# Designing an antibody Fv against a bacterial S24/S26 peptidase

Target, a bacterial peptidase S24/S26A/S26B/S26C sequence: MATVTFDPDCSMDLNLELIKRPASTFFMRAAGTSMTGAGIYPEDILIVDRSLEATDRKVIIAIVNGELTVKRLRLKDGRAFLVAENEGYPPIEITGHMEFAVWGVVTYVVHSV

Starting Fv, heavy and light variable domains: VH: QVQLVQSGAEVKKPGSSVKVSCKASGGTIRFALISWVRQAPGQGLEWMGWILAIAGKTNYAQKFQGRVIITADESSNTAYMELNSLKSEDTAVYYCAKEEPIPSPTPRTIIILTYGIWGQGTMVTVSS VL: DIVLTQTPLSLPVSLGDQASISCRSSQSLLHSNGNNYLHWYLQKPGQSPKLLIYKASNRASGVPDRFSGSGSGTDFTLKISRVEAEDLGVYFCSQIGYGLQMTFGAGTKLELK

Predicted starting complex, target first:
Amino acid sequence: MATVTFDPDCSMDLNLELIKRPASTFFMRAAGTSMTGAGIYPEDILIVDRSLEATDRKVIIAIVNGELTVKRLRLKDGRAFLVAENEGYPPIEITGHMEFAVWGVVTYVVHSV
Amino acid sequence: QVQLVQSGAEVKKPGSSVKVSCKASGGTIRFALISWVRQAPGQGLEWMGWILAIAGKTNYAQKFQGRVIITADESSNTAYMELNSLKSEDTAVYYCAKEEPIPSPTPRTIIILTYGIWGQGTMVTVSS
Amino acid sequence: DIVLTQTPLSLPVSLGDQASISCRSSQSLLHSNGNNYLHWYLQKPGQSPKLLIYKASNRASGVPDRFSGSGSGTDFTLKISRVEAEDLGVYFCSQIGYGLQMTFGAGTKLELK
């Protein structure tokens, strides 16, 4: 049986807690299944902050060849990869000749149950 | 190569409005911030606001809040800036500028917001 | 709000001189990733501004190596090792705030004596 307990902070304003920089924060709706292993499902709302620079293991919105995609950024041994969180999607190594940009960093996922 | 071409010079009377266009070629405006910046004669650069077309979101400098309207038309790849209730101190060259990702020279390809592409400027003269 | 203060506002030079332009920020521009997000633009007479230096010290494409940027935190410097006629114009430092707004210094006019 799953148990629950009260969080003494449960009356907090979610906008104040989740949206630190409102003018640089954008909401996107996830599509597809490439990130289900990270708990991101189709129709989820992604909270994206464009004022943040991405670091290793961040989930990002990336521009790849003129299209937006959501992936996990992996930085290892001076190499960078875009990793789906689903076994059916191979990782993409970022090379210096690719058309690639970080568009923003995903800070939260809002999943409706 | 991305280029921004702006509409031609305009002469306006006080109290009227102006709408300046900024058409992009060689790349889409859809994912990028487009800022509007003005420069009065002999003065520095003054940021007015930006639009992000894909999000339908704008951000205006407080000085221009209520007088400026920035829009975009993705189908024509064109941004617009409309300035209402014109005064003589609005006489300036108006520039559009597009953010561009600048690829890192290292394998880390984290890209910083810069405005590397600018339109040619549009002179707006407000006189009676 | 971040204020960028440029000195000098006017810099008369002879061709071949070394030139040095300062930009001071009211708040640190050093990011946790070790980068300084201060940019330099050159506006030649009758032209729109053009990006010259990004992230304090990186030359934009096509910018000659006589231009160098340095500094960290709140104090930044642009140097031109040997001024040429095509370098004349107004130099602006710039940064992008948390609302993704552009902030400009007042400009430094590089002009012949």
């Amino acid at each position: 049986m799953a148990t629950v307990t009260f969080d003494p902070d449960c009356s907090m304003d979610l906008n104040l807690e989740l949206i630190k920089r409102p003018a640089s924060t954008f909401f996107m709706r996830a599509a597809g299944t490439s990130m289900t292993g990270a708990g991101i499902y189709p129709e989820d709302i992604l909270i994206v902050d464009r004022s943040l620079e991405a670091t290793d293991r961040k989930v990002i919105i990336a521009i790849v060849n003129g299209e937006l995609t959501v992936k996990r950024l992996r930085l290892k041994d001076g190499r960078a990869f875009l990793v789906a969180e689903n076994e059916g999607y191979p990782p993409i190594e970022i090379t210096g000749h690719m058309e690639f940009a970080v568009w923003g960093v995903v800070t939260y996922v809002v999943h409706s149950v | 190569q991305v280029q921004l071409v702006q509409s031609g010079a305009e002469v306006k009377k006080p109290g009227s409005s102006v709408k300046v266009s900024c058409k992009a070629s060689g790349g889409t405006i859809r994912f990028a911030l487009i800022s509007w910046v003005r420069q009065a004669p002999g003065q520095g650069l003054e940021w007015m606001g930006w639009i992000l077309a894909i999000a339908g979101k704008t951000n205006y400098a407080q000085k221009f809040q209520g007088r400026v309207i920035i829009t975009a038309d993705e189908s024509s790849n064109t941004a617009y800036m409309e300035l209402n209730s014109l005064k003589s101190e609005d006489t300036a060259v108006y520039y559009c500028a597009k953010e561009e990702p600048i690829p890192s020279p290292t394998p880390r390809t984290i890209i910083i917001l810069t405005y590397g592409i600018w339109g040619q400027g549009t002179m707006v003269t407000v006189s009676s | 709000d971040i204020v960028l203060t440029q000195t000098p506002l006017s810099l008369p030079v002879s061709l071949g001189d070394q030139a040095s332009i300062s930009c001071r920020s009211s708040q640190s521009l050093l990011h946790s990733n070790g980068n300084n997000y201060l940019h330099w633009y050159l506006q030649k007479p009758g032209q729109s501004p053009k990006l010259l230096i990004y992230k304090a010290s990186n030359r934009a494409s096509g910018v000659p190596d006589r231009f160098s940027g340095s500094g960290s935190g709140t104090d930044f410097t642009l140097k031109i090792s040997r001024v040429e006629a095509e370098d004349l114009g107004v130099y602006f430092c710039s940064q992008i705030g948390y609302g993704l707004q552009m902030t400009f210094g007042a400009g430094t006019k590089l002009e012949l004596k």

The site combined strand residues, including F26, I63, L68 and F100 through W103, with loop residues such as R21 through S24, R50, S51 and E53. Target residues carry no prefix, while H: and L: mark the antibody's heavy and light chains, each numbered sequentially. All complexes were modelled, and the binding outcomes are predictions drawn from them, not measurements.

## The heavy chain around L68, F26 and R50

Step 1 combined H:I54A and H:E99I. H:I54 had rested against L68, and H:E99 had formed a salt bridge with R50. Computed binding went down sharply, and the variant could not be placed reliably. Isoleucine cannot pair with arginine's charge, and alanine offers L68 less surface, so either loss could have contributed.

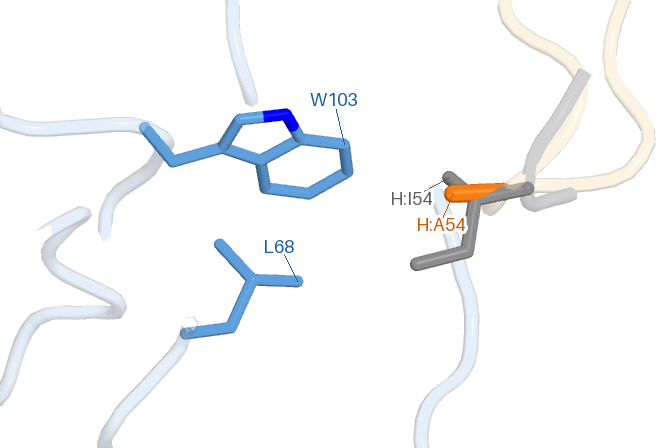
H:I54A near L68 and W103, overlaid on the earlier pose, with the old side chain gray, the new one orange and target residues blue. Only one of the repeated predictions is pictured each time, with dashes for its possible hydrogen bonds; the text follows the consensus of the predictions, so the two can differ.

Step 2 introduced H:F31G, H:P107A and H:R108N. H:F31 had lain against I63, G66 and L68, with a backbone hydrogen bond to W103; H:P107 had touched G78, and H:R108 had touched L75. The set was predicted to be severely damaging, and no dependable pose emerged. Stripping a ring from a hydrophobic patch was a plausible cause, though the CDR-H3 changes may have shared the blame.

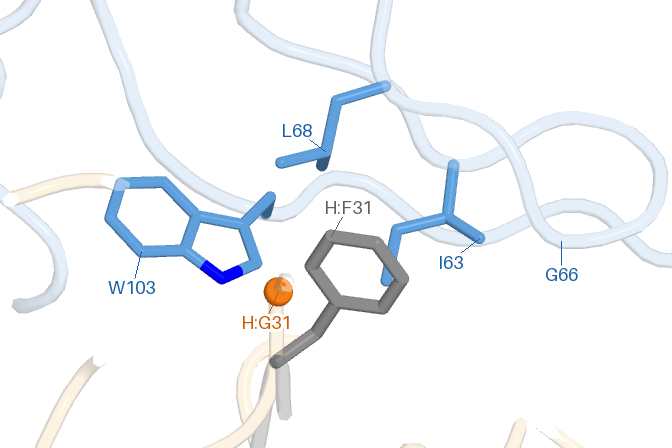
H:F31G beside I63, G66, L68 and W103.

In step 3, H:L52F replaced a leucine nestled against F26 and W103, while H:R108K altered the residue touching L75. The modelled interaction got weaker, and the binding position became uncertain. Lysine preserved the charge, so a rigid ring crowding the target's aromatics was one reasonable, unproven explanation.

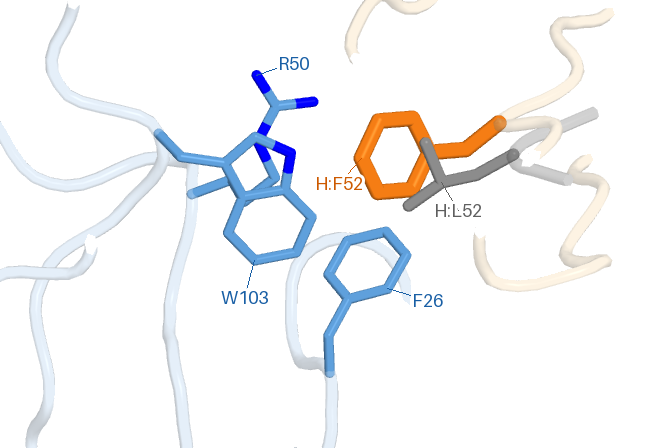
H:L52F with F26, R50 and W103.

Step 4 paired H:E99R, at the salt bridge to R50, with L:G99E, at a glycine that grazed A23. Predicted binding was greatly reduced, leaving no trustworthy pose. Arginine would face a like charge in R50. Together with step 1, this suggested that the acid mattered, although neither step changed it alone.

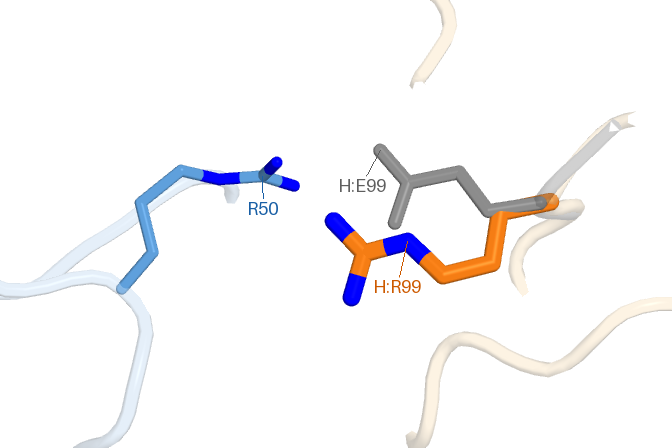
H:E99R near R50, superimposed on the earlier pose.

## CDR-H3 and the F100–W103 strand

Step 5 made H:L52I, H:T109G and H:I110V. The old residues had contacted F26 and W103, F100, and E53, respectively. The mutations were predicted to be tolerated, without displacing the running best. H:I52 kept both aromatic partners and reached R50, as did L:L100. H:G109 formed a backbone-to-backbone hydrogen bond with V102, while H:V110 only brushed E53 and V102. Gains and losses may have cancelled.

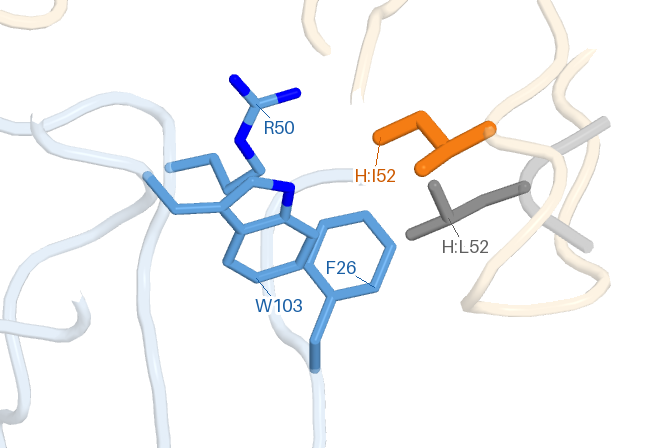
H:L52I among F26, R50 and W103.

Step 6 repeated H:L52I and H:T109G on the starting design, adding H:L113F at a leucine that skimmed R50. Predicted binding was essentially unchanged, so the running best stood. H:I52 touched F26 and R50, H:G109 grazed A54, and H:F113 remained marginal to R50. The larger ring apparently found little to hold, and the glycine's bond to V102 did not recur.

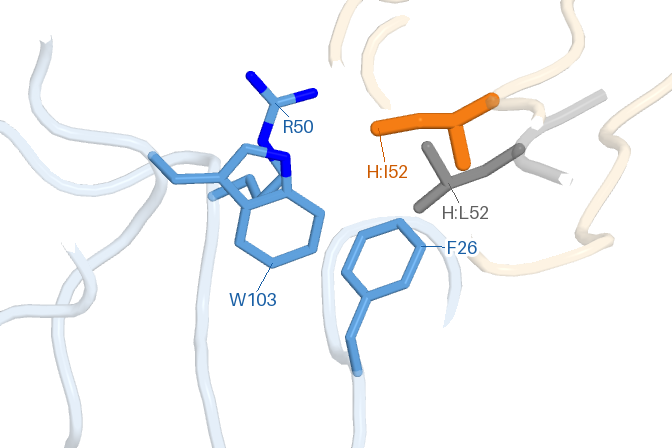
H:L52I shown against F26, R50 and W103.

Step 7 brought H:P101R, at a proline without a steady target partner, and H:I110Y, at the isoleucine beside E53. The pair was predicted to be harmless but no advance, and was not kept. H:Y110 met F100, and H:R101 hydrogen-bonded to the V102 backbone but sat near the positive R50. Repulsion may have offset the new contacts.

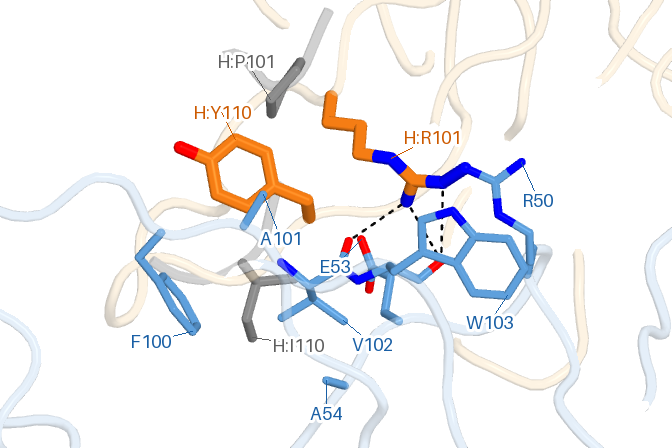
H:I110Y and H:P101R with R50, E53 and F100 through W103.

Step 8 combined H:F31Y, H:I110V and H:I111S. H:F31 had covered I63, G66 and L68, H:I110 had met E53, and H:I111 had just reached V102. Computed binding went up, and this became the running best. H:Y31 retained L68 and the backbone bond to W103, H:V110 brushed V102, H:S111 had no steady partner, and L:L100 gained R50. These contacts did not clearly explain the gain; smaller side chains may have let CDR-H3 settle more easily.

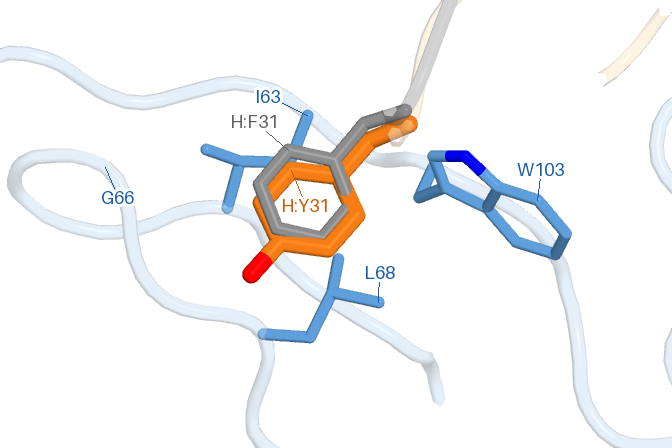
H:F31Y alongside I63, G66, L68 and W103.

## The R21–F26 segment and the CDR-H3 prolines

Step 9 tried H:K57Q, L:Y98H and L:G99K. H:K57 had touched F26 and hydrogen-bonded to the backbones of P22 and T25. L:Y98 had leaned on R21, with a backbone bond to S24, and L:G99 had grazed A23. The combination was predicted to be harmful and was dropped. H:Q57 kept only F26, L:H98 merely skimmed A23, and L:K99 lay against A23. L:N33 and L:Y37 also lost hydrogen bonds to E53. The thinner polar network probably outweighed new contacts from H:Y31 to I63 and G66.

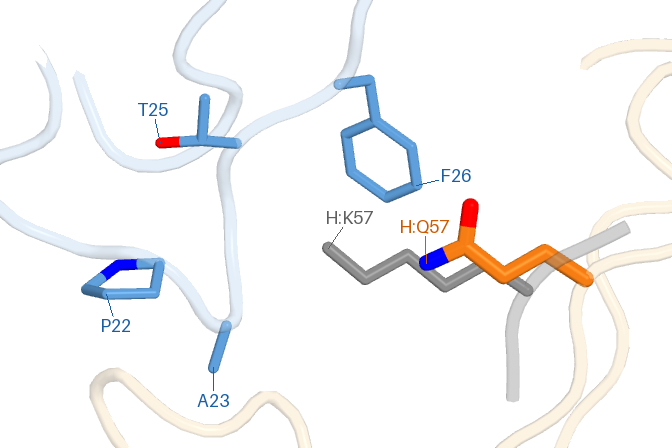
H:K57Q next to P22, A23, T25 and F26.

Step 10 tested H:L52I, at the F26 and W103 contact, with H:P105I, at a proline lacking stable target contact. Computed binding stayed about level, and the running best was retained. H:I52 again touched F26, R50 and W103, while H:I105 found no partner. Position H:52 seemed to accept either aliphatic shape.

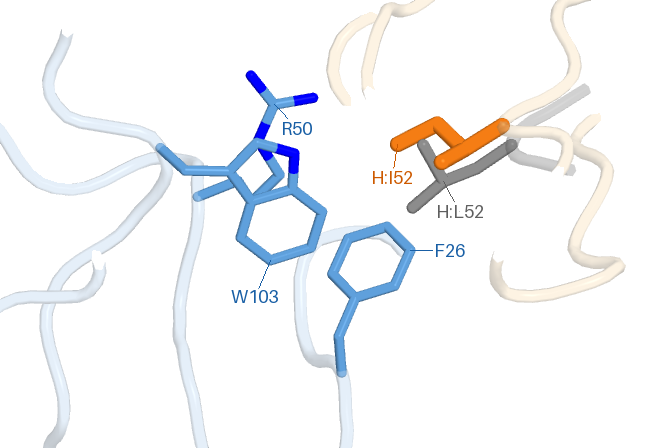
H:L52I in the vicinity of F26, R50 and W103.

Step 11 introduced H:E100Q and H:P103L, where neither original residue had steadily touched the target. Predicted binding was reduced, and both were discarded. H:L103 reached F100, H:Q100 remained unengaged, and L:N33 lost its hydrogen bond to E53. The proline may have helped shape the loop in a way that a new hydrophobic contact could not replace.

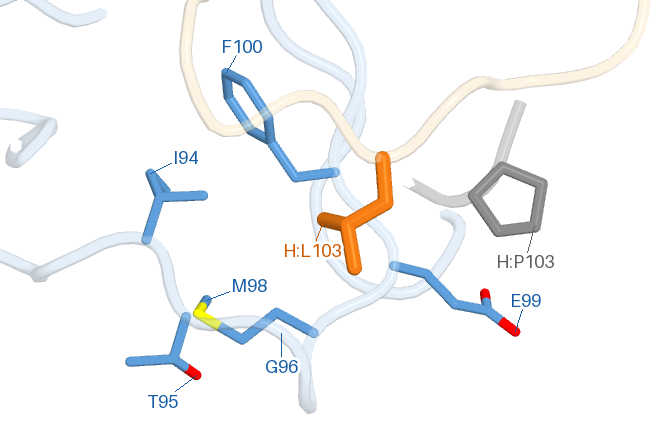
H:P103L near I94, G96 and F100, with the old binder laid onto the new pose.

## CDR-L1 at E53, and the CDR-H3 backbone

Step 12 joined H:I54V with L:H31R. By then H:I54 only grazed L68, and L:H31 made slight contact with S51. The pair was predicted to be advantageous and became the running best. H:V54 had no steady contact, whereas L:R31 lay against E53. H:K57 gained A23, H:V110 gained F100, and H:S111 hydrogen-bonded to the F100 backbone. A long, positive side chain should suit the acidic E53, although its contribution was not isolated.

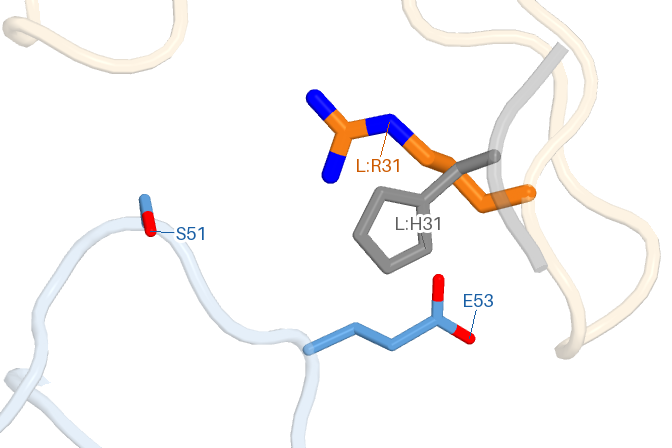
L:H31R beside S51 and E53.

Step 13 made H:S104E and L:N33G. H:S104 had lacked a steady partner, while L:N33 had rested against E53 and hydrogen-bonded to it through both side chain and backbone. The modelled interaction got stronger, and both mutations were carried forward. H:E104 brushed G96, and L:G33 kept only the backbone bond to E53. The contacts alone did not account for this, but glycine may have eased the loop's turn around the glutamate.

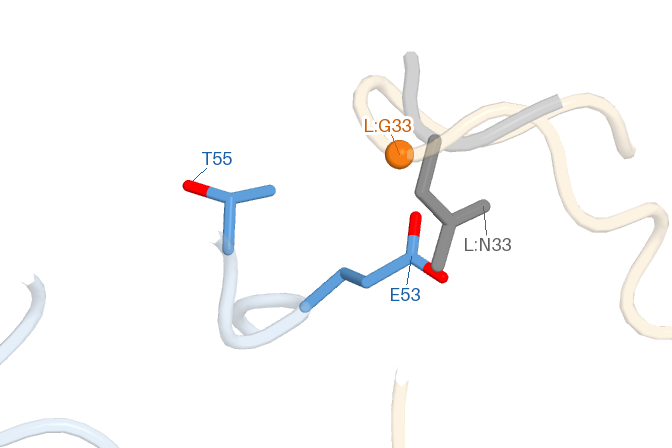
L:N33G with E53 and T55.

Step 14 combined H:T114I and L:Q101R, both at positions without stable target contact. Computed binding went down steeply, so the running best remained. Neither new residue engaged the target, yet H:S111 lost its contacts with F100 and A101 and its backbone pairing with V102. The effect was probably indirect, with added bulk or charge shifting CDR-H3 away from the strand.

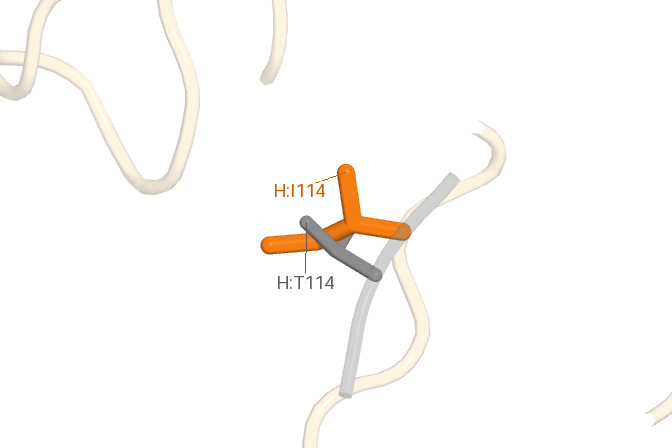
H:T114I, with no target residue close enough to be drawn.

Step 15 paired H:L52I, at the leucine against F26 and W103, with H:P103L, at the unengaged proline. The modelled interaction got weaker, and the variant was set aside. H:I52 added R50 and H:L103 met I94 and F100, but H:S111 again lost its hold on F100, A101 and V102. Because H:L52I had appeared in neutral variants and H:P103L had accompanied another decline, the proline's loss was the likelier cause.

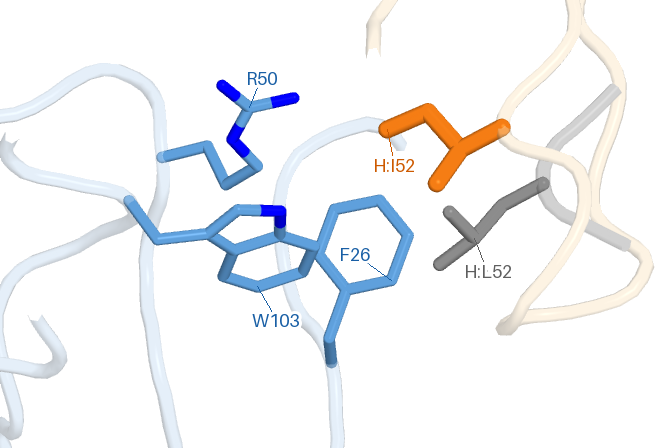
H:L52I viewed with F26, R50 and W103.

## What the target wants from a binder

The best design overall came from step 13 and carried H:F31Y, H:I54V, H:S104E, H:I110V, H:I111S, L:H31R and L:N33G. Its predicted binding was greatly improved over the start, and its interface was modelled with confidence.

Final Fv: VH: QVQLVQSGAEVKKPGSSVKVSCKASGGTIRYALISWVRQAPGQGLEWMGWILAVAGKTNYAQKFQGRVIITADESSNTAYMELNSLKSEDTAVYYCAKEEPIPEPTPRTVSILTYGIWGQGTMVTVSS VL: DIVLTQTPLSLPVSLGDQASISCRSSQSLLRSGGNNYLHWYLQKPGQSPKLLIYKASNRASGVPDRFSGSGSGTDFTLKISRVEAEDLGVYFCSQIGYGLQMTFGAGTKLELK

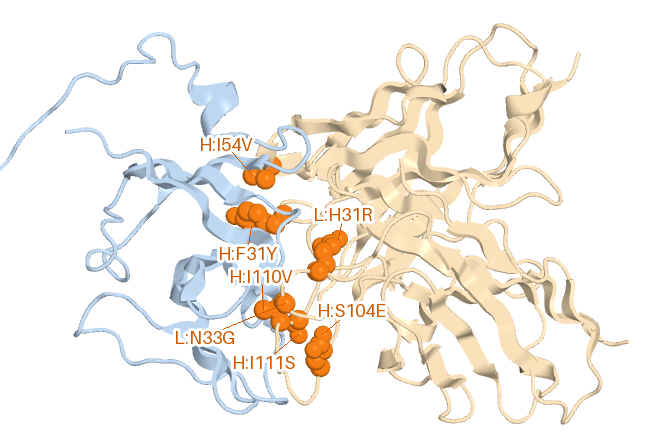
The whole final complex, with the target pale blue, the binder pale orange and side chains that differ from the start as orange spheres.

On the hydrophobic surface, the predictions favored an aromatic at H:31 against L68, tryptophan at H:50 against F26, and leucine or isoleucine at H:52 beside F26 and W103. Along the F100–W103 strand, they favored small residues at H:110 and H:111, with H:S111 pairing backbone to backbone with V102 and H:L113 covering I63, A101 and W103.

Among the polar contacts, they favored an acid at H:99 for R50, lysine at H:57 for the P22 and T25 backbones, and tyrosine at L:98 for R21 and S24, with L:L100 against S24, F26 and R50. E53 was best served by arginine at L:31, backbone hydrogen bonds from L:S32 and L:G33, and a hydrogen bond from L:N35.

Since mutations always came in groups, the warnings are inferences. The predictions argued against removing the ring at H:31, adding one at H:52, or giving up the acid at H:99. They also favored leaving H:P103, H:T114 and L:Q101 alone, as these residues may support the binding loops without touching the target.